Interviewer: The target is an ATP-binding protein from Actinomycetes.

Target sequence: MRASAAYDGSESIGEARAVASDFLARVHAESGAAVGPDLGLVLPLVVSELVTNVRKYAPGPYMLELELVHDGLEVSVWDSDPALPAVREHDPTRIGGHGLEIVTAVATSLRMRRESVGKRLTATLPLR

Starting minibinder: MKEKAKNFLDFQRNYFPEDVKGTKPGSKEYKRNVEDLKIRLEDLKLFLEAFDIEDEEILKEFAELIEELEEYEKAAQ

This is the structural model for those sequences.
Amino acid sequence: MRASAAYDGSESIGEARAVASDFLARVHAESGAAVGPDLGLVLPLVVSELVTNVRKYAPGPYMLELELVHDGLEVSVWDSDPALPAVREHDPTRIGGHGLEIVTAVATSLRMRRESVGKRLTATLPLR
Amino acid sequence: MKEKAKNFLDFQRNYFPEDVKGTKPGSKEYKRNVEDLKIRLEDLKLFLEAFDIEDEEILKEFAELIEELEEYEKAAQ
């Protein structure tokens, strides 16, 4: 199960939160009791933080992706920054240091990966 | 968690006011920036409550940023 949305960078954070809420409603309908009670509280906070981070550090178009996976719910933002971040291409301490305080408090993992265009931040949240 | 709450607060305080002040009051962009700051402060409130953070300095700085948000909201009208 997956949802995605693309943004030009001018939208409110609320639009991304709405996509996440709709996705979680779908997960609840199909998963029932397998989903823990806190995910409804935590998911909007995580989405807001990831979107805020991408808007600060990579202004321009970005995508939000949500995917139900074996070990949780993956929340990804993918920016379109054409600049190659050679000096910053992998630094786990920097991922957790700036504007990702909620994500690092609640996610089971957070990873960043350079793509052919831009970069992708992925947080994994526990379902239960 | 106290340090995470402080860093969260500092990020919002350093980031959103610059966006708000960098846009024309009453514009679409101004209103979006103000609404986004409001959303993030609501998130911070939930974070403080969820982790039972009662640090006096953090709560004071949070209240100051709420007052700043209120001024931005008035200017958007």

Designer: Every structure and binding effect here is computed rather than measured.

Interviewer: The first trial changes Arg32 to Trp in the binder's second helix. The arginine hydrogen-bonds to the backbone of target Gly9 and Ser10 and lies against Glu11 and Ser12. What happens?

Designer: The variant is expected to be a much weaker binder, with no reliable placement on the target. A rigid ring probably cannot replace arginine's hydrogen bonds to this loop, even though it removes a positive charge near target Arg55.

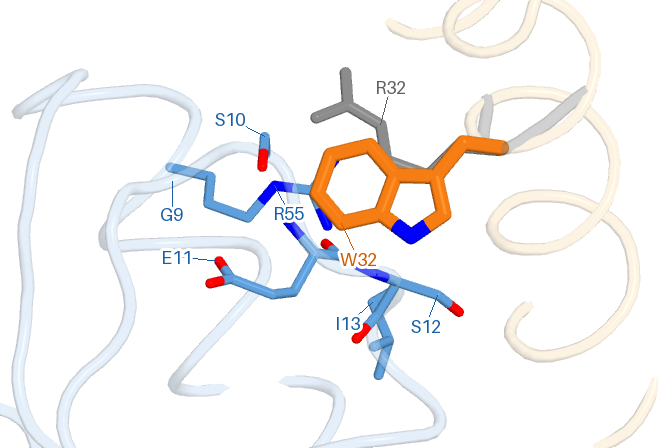
Arg32 to Trp, laid onto the earlier pose near target Gly9 to Ile13 and Arg55, with the old side chain gray, the new one orange and target residues blue. Only one of the repeated predictions is pictured each time, with dashes for its possible hydrogen bonds; the description keeps to bonds found in a majority of the models.

Interviewer: What about Ala50 to Leu, where the second helix makes no steady contact?

Designer: It scores above the start and becomes the working design. Leucine grazes target Leu41 and Val42, and binder Phe51 now meets target Val106. A little more hydrophobic coverage may explain the gain.

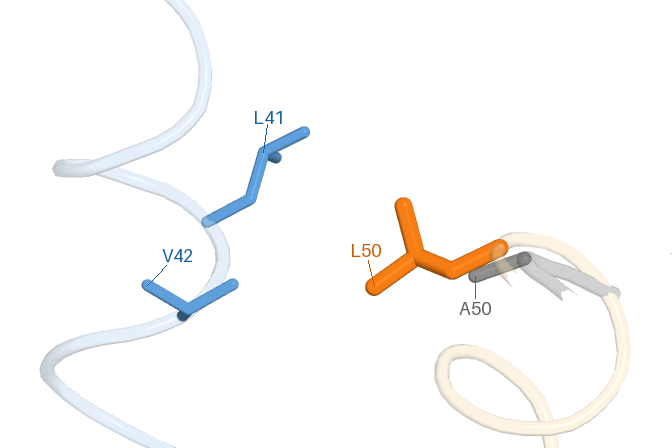
Ala50 to Leu, with target Leu41 and Val42.

Interviewer: Next come Lys4 to Thr and Asp36 to Asn. The lysine, in the first helix, hydrogen-bonds to target Thr104. The aspartate, in the second, bonds to target Ser12 and the Ile13 backbone and pairs with Arg55.

Designer: The pair scores level with the working design and is not kept. The binder shifts: Thr4 rests on target Glu101 and Ala105, while Asn36 only brushes Thr52, Arg55 and Lys56. A new salt bridge from binder Asp19 to target Lys56 may help offset the lost bonds.

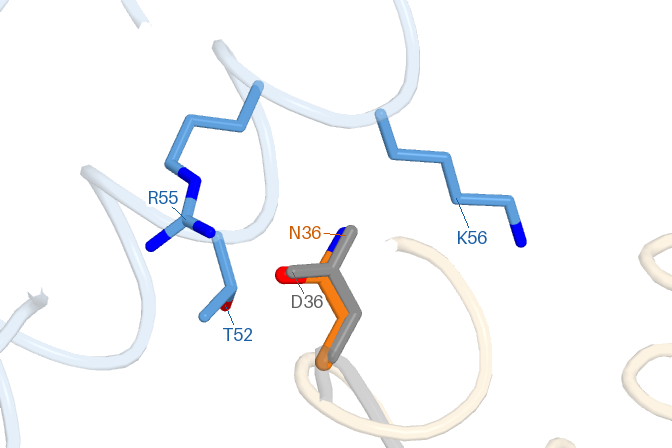
Asp36 to Asn, with the old binder laid onto the new pose by target Thr52, Arg55 and Lys56.

Interviewer: And Phe8 to Tyr with Phe11 to Lys, in the first helix? Phe8 lies on target Glu101 and Ile102, and Phe11 on Lys56, His98 and Gly99.

Designer: This is expected to be a stronger binder, and both mutations carry forward. Tyr8 keeps the old contacts and adds target Glu49. Lys11 forms a salt bridge with that glutamate and bonds to the target's Gly99 backbone. Polar groups plausibly suit this acidic spot, though neither mutation can take the credit alone.

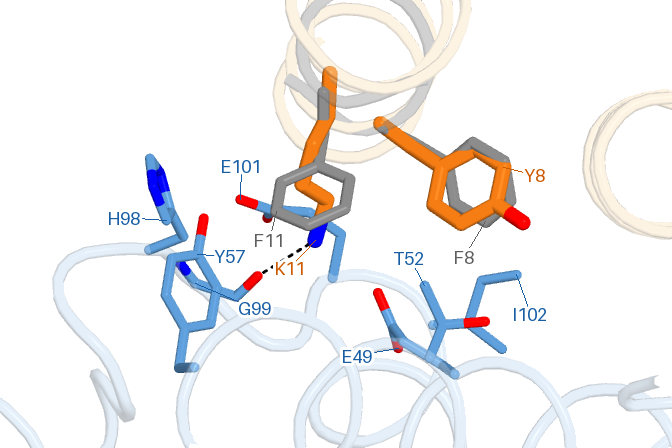
Phe8 to Tyr and Phe11 to Lys, with target Glu49, Gly99, Glu101 and Ile102.

Interviewer: Suppose we then change Lys11 to Gln, along with Asn7 to Tyr, whose asparagine touches target Glu101.

Designer: That scores far below the working design. Tyr7 still touches Glu101, but Gln11 hardly reaches target His98 and Gly99. Losing the lysine's salt bridge and backbone bond is a likely cause, although Tyr7 may contribute.

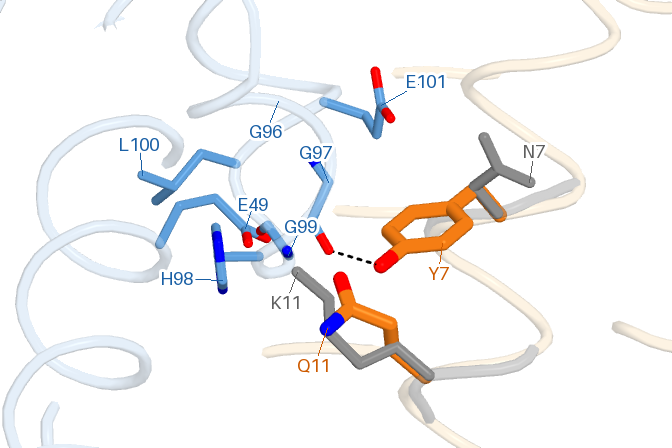
Lys11 to Gln and Asn7 to Tyr, with target Glu49, His98, Gly99 and Glu101.

Interviewer: Another trial combines Asn7 to Tyr, Tyr15 to Gln and Arg32 to Phe. The old residues respectively touch target Glu101, graze Lys56 and grip the Ser10 loop.

Designer: It is expected to be a weaker binder. Positions 7 and 15 keep their partners, but Phe32 merely skims target Arg55. The pose moves, and binder Lys11 loses both its bonds. A ring at 32 again seems a poor match for the loop, though the three effects cannot be separated.

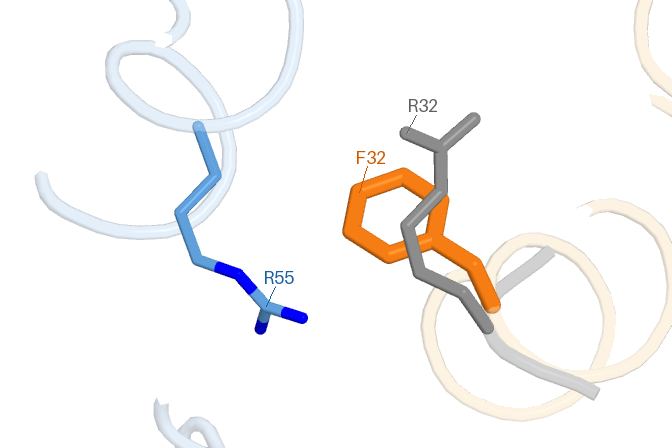
Arg32 to Phe, with the old binder laid onto the new pose by target Arg55.

Interviewer: What does Tyr15 to Ile do alone, given that light contact with target Lys56?

Designer: It scores far below the working design. Isoleucine does pack against Lys56, yet binder Lys11 loses its bridge to target Glu49, and binder Tyr8 leaves target Glu101. Tyrosine may help seat the first helix in a way its own contacts do not reveal.

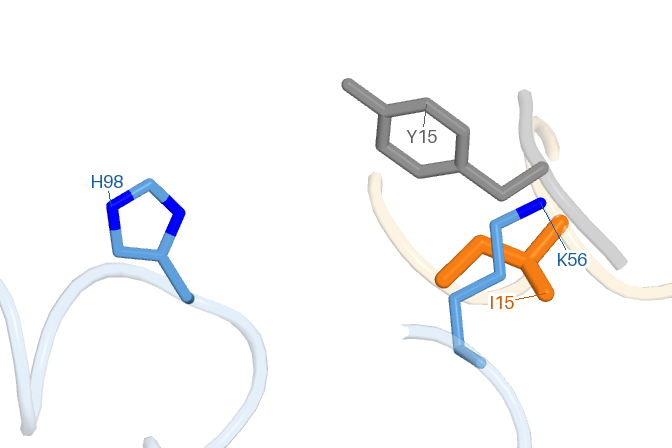
Tyr15 to Ile, with target Lys56 and His98.

Interviewer: How about Pro17 to Ala, Tyr30 to Phe and Glu42 to Asp? None of these binder residues steadily touches the target.

Designer: Together they score above the working design and are adopted. They still make no steady contact, but binder Glu35 gains a hydrogen bond to target Ser12, and binder Phe51 reaches target Ala105. The benefit is presumably indirect, perhaps through the binder's shape.

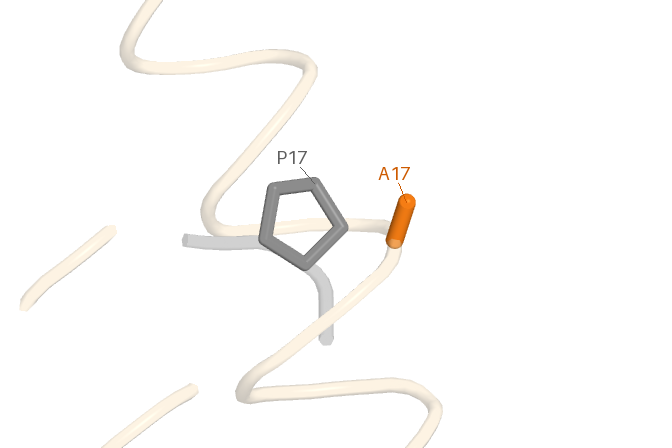
Pro17 to Ala, with no target residue close enough to draw.

Interviewer: Take Ile39 to Ala, where the second helix rests on target Ile13 and Arg17.

Designer: The result is expected to be a much weaker binder, and its position on the target is uncertain. Alanine is probably too short to cover Ile13 and the hydrocarbon stem of Arg17.

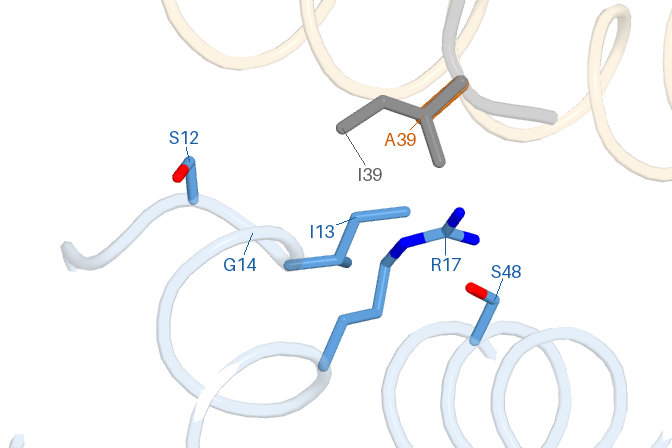
Ile39 to Ala, with target Ile13 and Arg17.

Interviewer: And Met1 to Lys, at the binder's tip against target Ala105?

Designer: It scores below the working design. Lysine keeps that contact, while binder Tyr15 loses target Thr52. Methionine may suit a nonpolar partner better, but the contacts explain little.

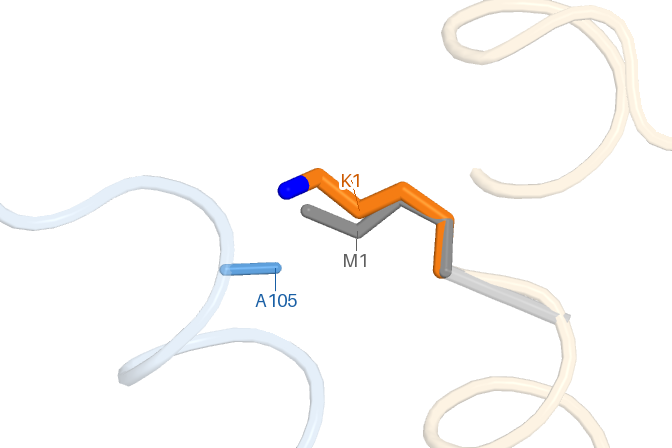
Met1 to Lys, with target Ala105.

Interviewer: Now Lys4 to Gln with Asp43 to Ser. Lys4 bonds to target Thr104. Asp43, in the second helix, pairs with target Arg17, bonds to Ser48 and touches Leu45.

Designer: This is expected to be a far weaker binder. Gln4 only brushes target Glu101 and Ala105. Ser43 still reaches Arg17 and Leu45, but without the charge or the Ser48 bond. Binder Asp42 pairs with Arg17 instead, apparently without making up for the losses at the two positions.

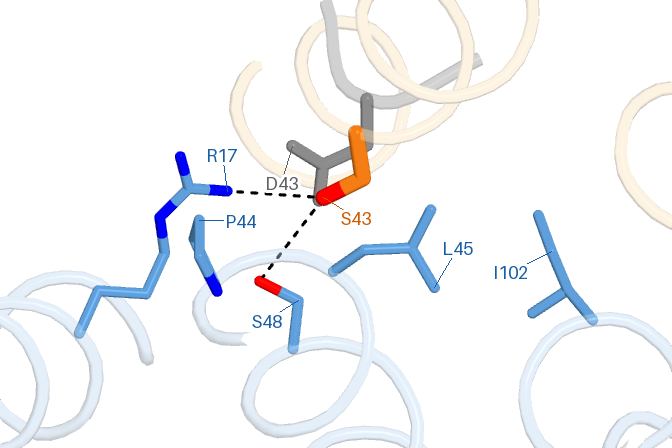
Asp43 to Ser, with target Arg17, Leu45 and Ser48.

Interviewer: What of Leu48 to Ile, a second-helix position with no steady target contact?

Designer: It scores above the working design and takes its place. Isoleucine makes no steady contact either, and binder Phe51 gives up target Ala105, so the contacts do not account for the gain.

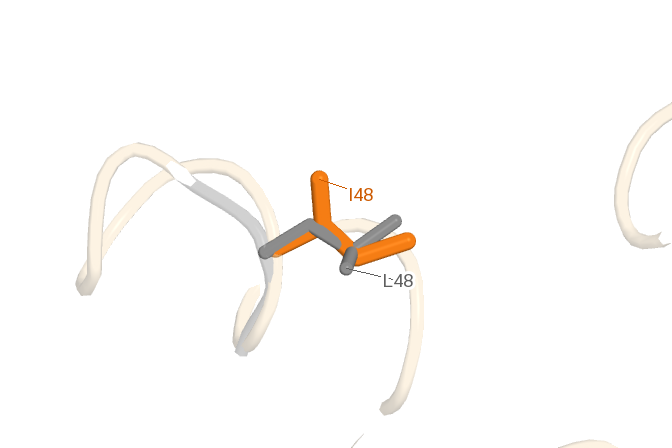
Leu48 to Ile, with no target residue close enough to draw.

Interviewer: Asp36 to Glu lengthens the side chain that holds target Ser12, Ile13 and Arg55. How does it fare?

Designer: It scores far below the working design. Glutamate keeps the Arg55 bridge but loses the hydrogen bonds to Ser12 and Ile13, and distant binder Lys4 lets go of target Thr104. Since asparagine was tolerated in a shifted pose, alongside another mutation, length may matter more than charge.

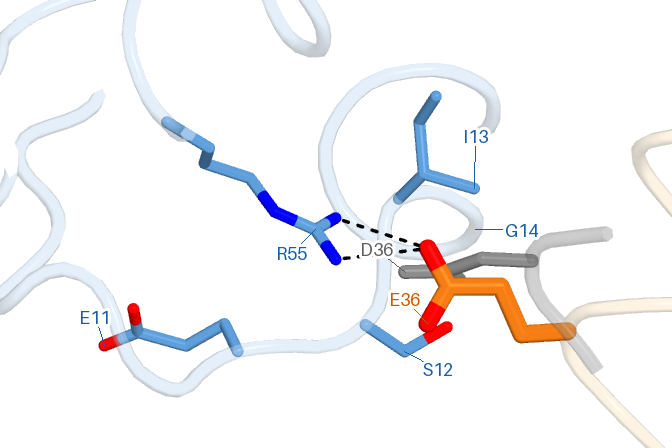
Asp36 to Glu, with target Ser12, Ile13 and Arg55.

Interviewer: Consider Lys11 to Ser, Tyr15 to Thr and Ile39 to Leu. The old residues meet target Glu49 and Gly99, Thr52 and Lys56, and Ile13 and Arg17, respectively.

Designer: The combination is expected to be a weaker binder. Leu39 preserves its packing, but Ser11 just grazes target His98 and Thr15 has no steady partner. The two shortened side chains are the likelier cause.

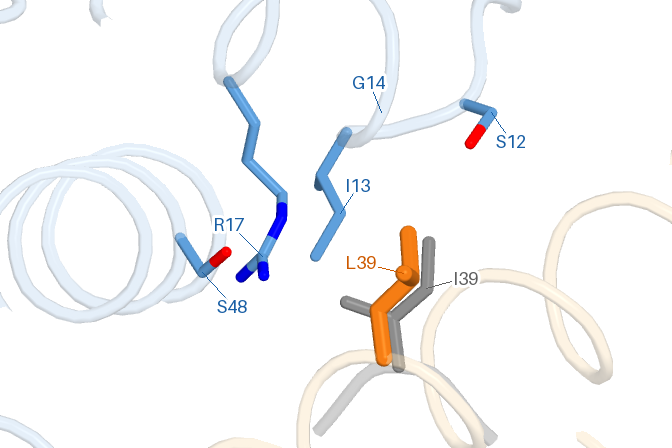
Ile39 to Leu, with target Ile13 and Arg17.

Interviewer: What about Lys4 to Arg, where lysine bonds to target Thr104 and lies on Glu101 and Ala105?

Designer: It scores about the same as the working design, so lysine stays. Arginine keeps the Thr104 bond and adds one to the Glu101 backbone. Either long, positive side chain seems to serve, and an extra bond need not bring a gain.

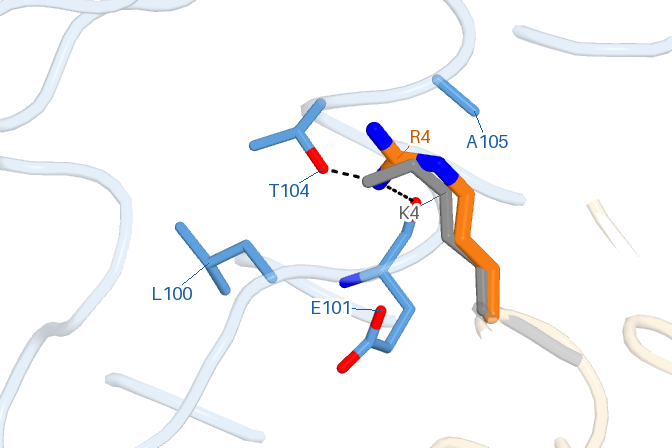
Lys4 to Arg, with target Glu101, Thr104 and Ala105.

Interviewer: Then come Glu35 to Ile and Phe51 to Tyr, in the second helix. Glu35 bonds to target Ser12, and Phe51 sits on Val106.

Designer: The pair scores far below the working design. Ile35 cannot make that hydrogen bond, and Tyr51 stays on Val106, bringing a hydroxyl to a nonpolar contact. Either could be responsible.

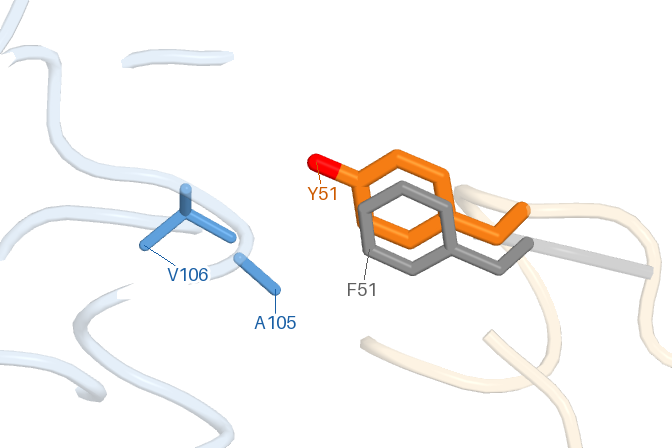
Phe51 to Tyr, with target Ala105 and Val106.

Interviewer: And Lys4 to Asp with Asp36 to Glu, replacing the partners of target Thr104 and Ser12?

Designer: That is expected to be a much weaker binder. Asp4 hardly touches target Glu101, which may repel it. Glu36 holds target Ile13 and Arg55 but again misses Ser12. Because Glu36 alone does so poorly, the cost of Asp4 is unclear.

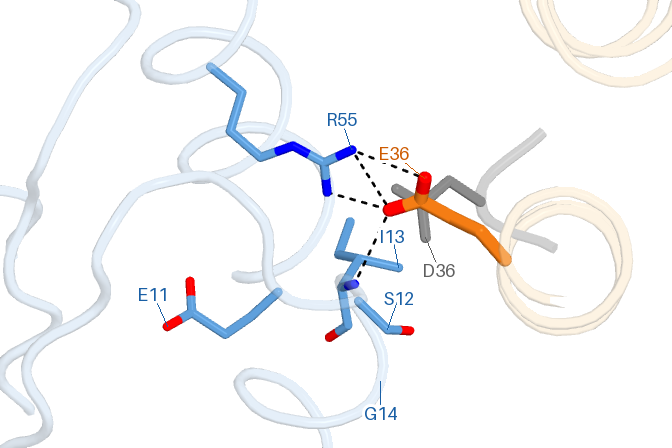
Asp36 to Glu, with target Ser12, Ile13 and Arg55.

Interviewer: What about Lys11 to Phe, Tyr15 to Phe and Asp19 to Asn? Lys11 pairs with target Glu49, Tyr15 lies on Thr52 and Lys56, and Asp19 pairs with Lys56.

Designer: They score far below the working design. Phe11 settles on target Thr52 and Lys56, while Phe15 and Asn19 have no steady contact. Binder Glu18 also loses its bridge to Lys56. The missing charge pairs probably matter.

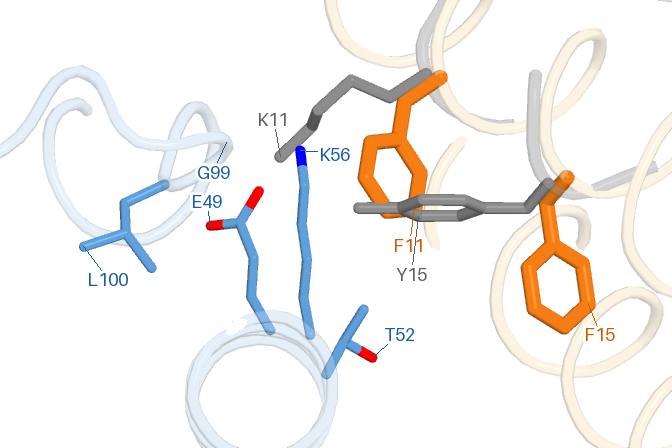
Lys11 to Phe and Tyr15 to Phe, with target Glu49, Thr52, Lys56 and Gly99.

Interviewer: Which design comes out best overall?

Designer: The one carrying Phe8 to Tyr, Phe11 to Lys, Pro17 to Ala, Tyr30 to Phe, Glu42 to Asp, Leu48 to Ile and Ala50 to Leu. It is expected to be a far stronger binder than the start, with a confidently modelled interface.

Its sequence is: MKEKAKNYLDKQRNYFAEDVKGTKPGSKEFKRNVEDLKIRLDDLKLFIELFDIEDEEILKEFAELIEELEEYEKAAQ

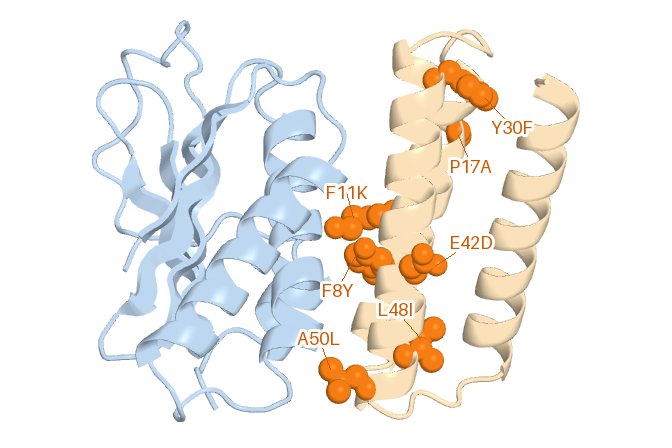
The final complex, with the target pale blue, the binder pale orange and side chains that differ from the start as orange spheres.

Interviewer: So what does this target want from a binder?

Designer: On the first helix, the predictions favor Tyr8 and Lys11 by target Glu49, Tyr15 and acidic neighbors by target Lys56, and lysine or arginine at 4 by target Thr104. On the second, they favor Arg32, Glu35 and the short Asp36 along the target's Gly9 to Ile13 stretch, and Asp43 facing target Arg17. Hydrophobic side chains at 39, 46, 47 and 51 cover target Ile13, Leu45, Ile102 and Val106. Several of these preferences rest on combined mutations, and positions 46 and 47 were never varied.

The predictions argue against aromatic rings at 32, glutamate at 36, alanine at 39, isoleucine at 15, lysine at 1 and giving up the positive charge at 11.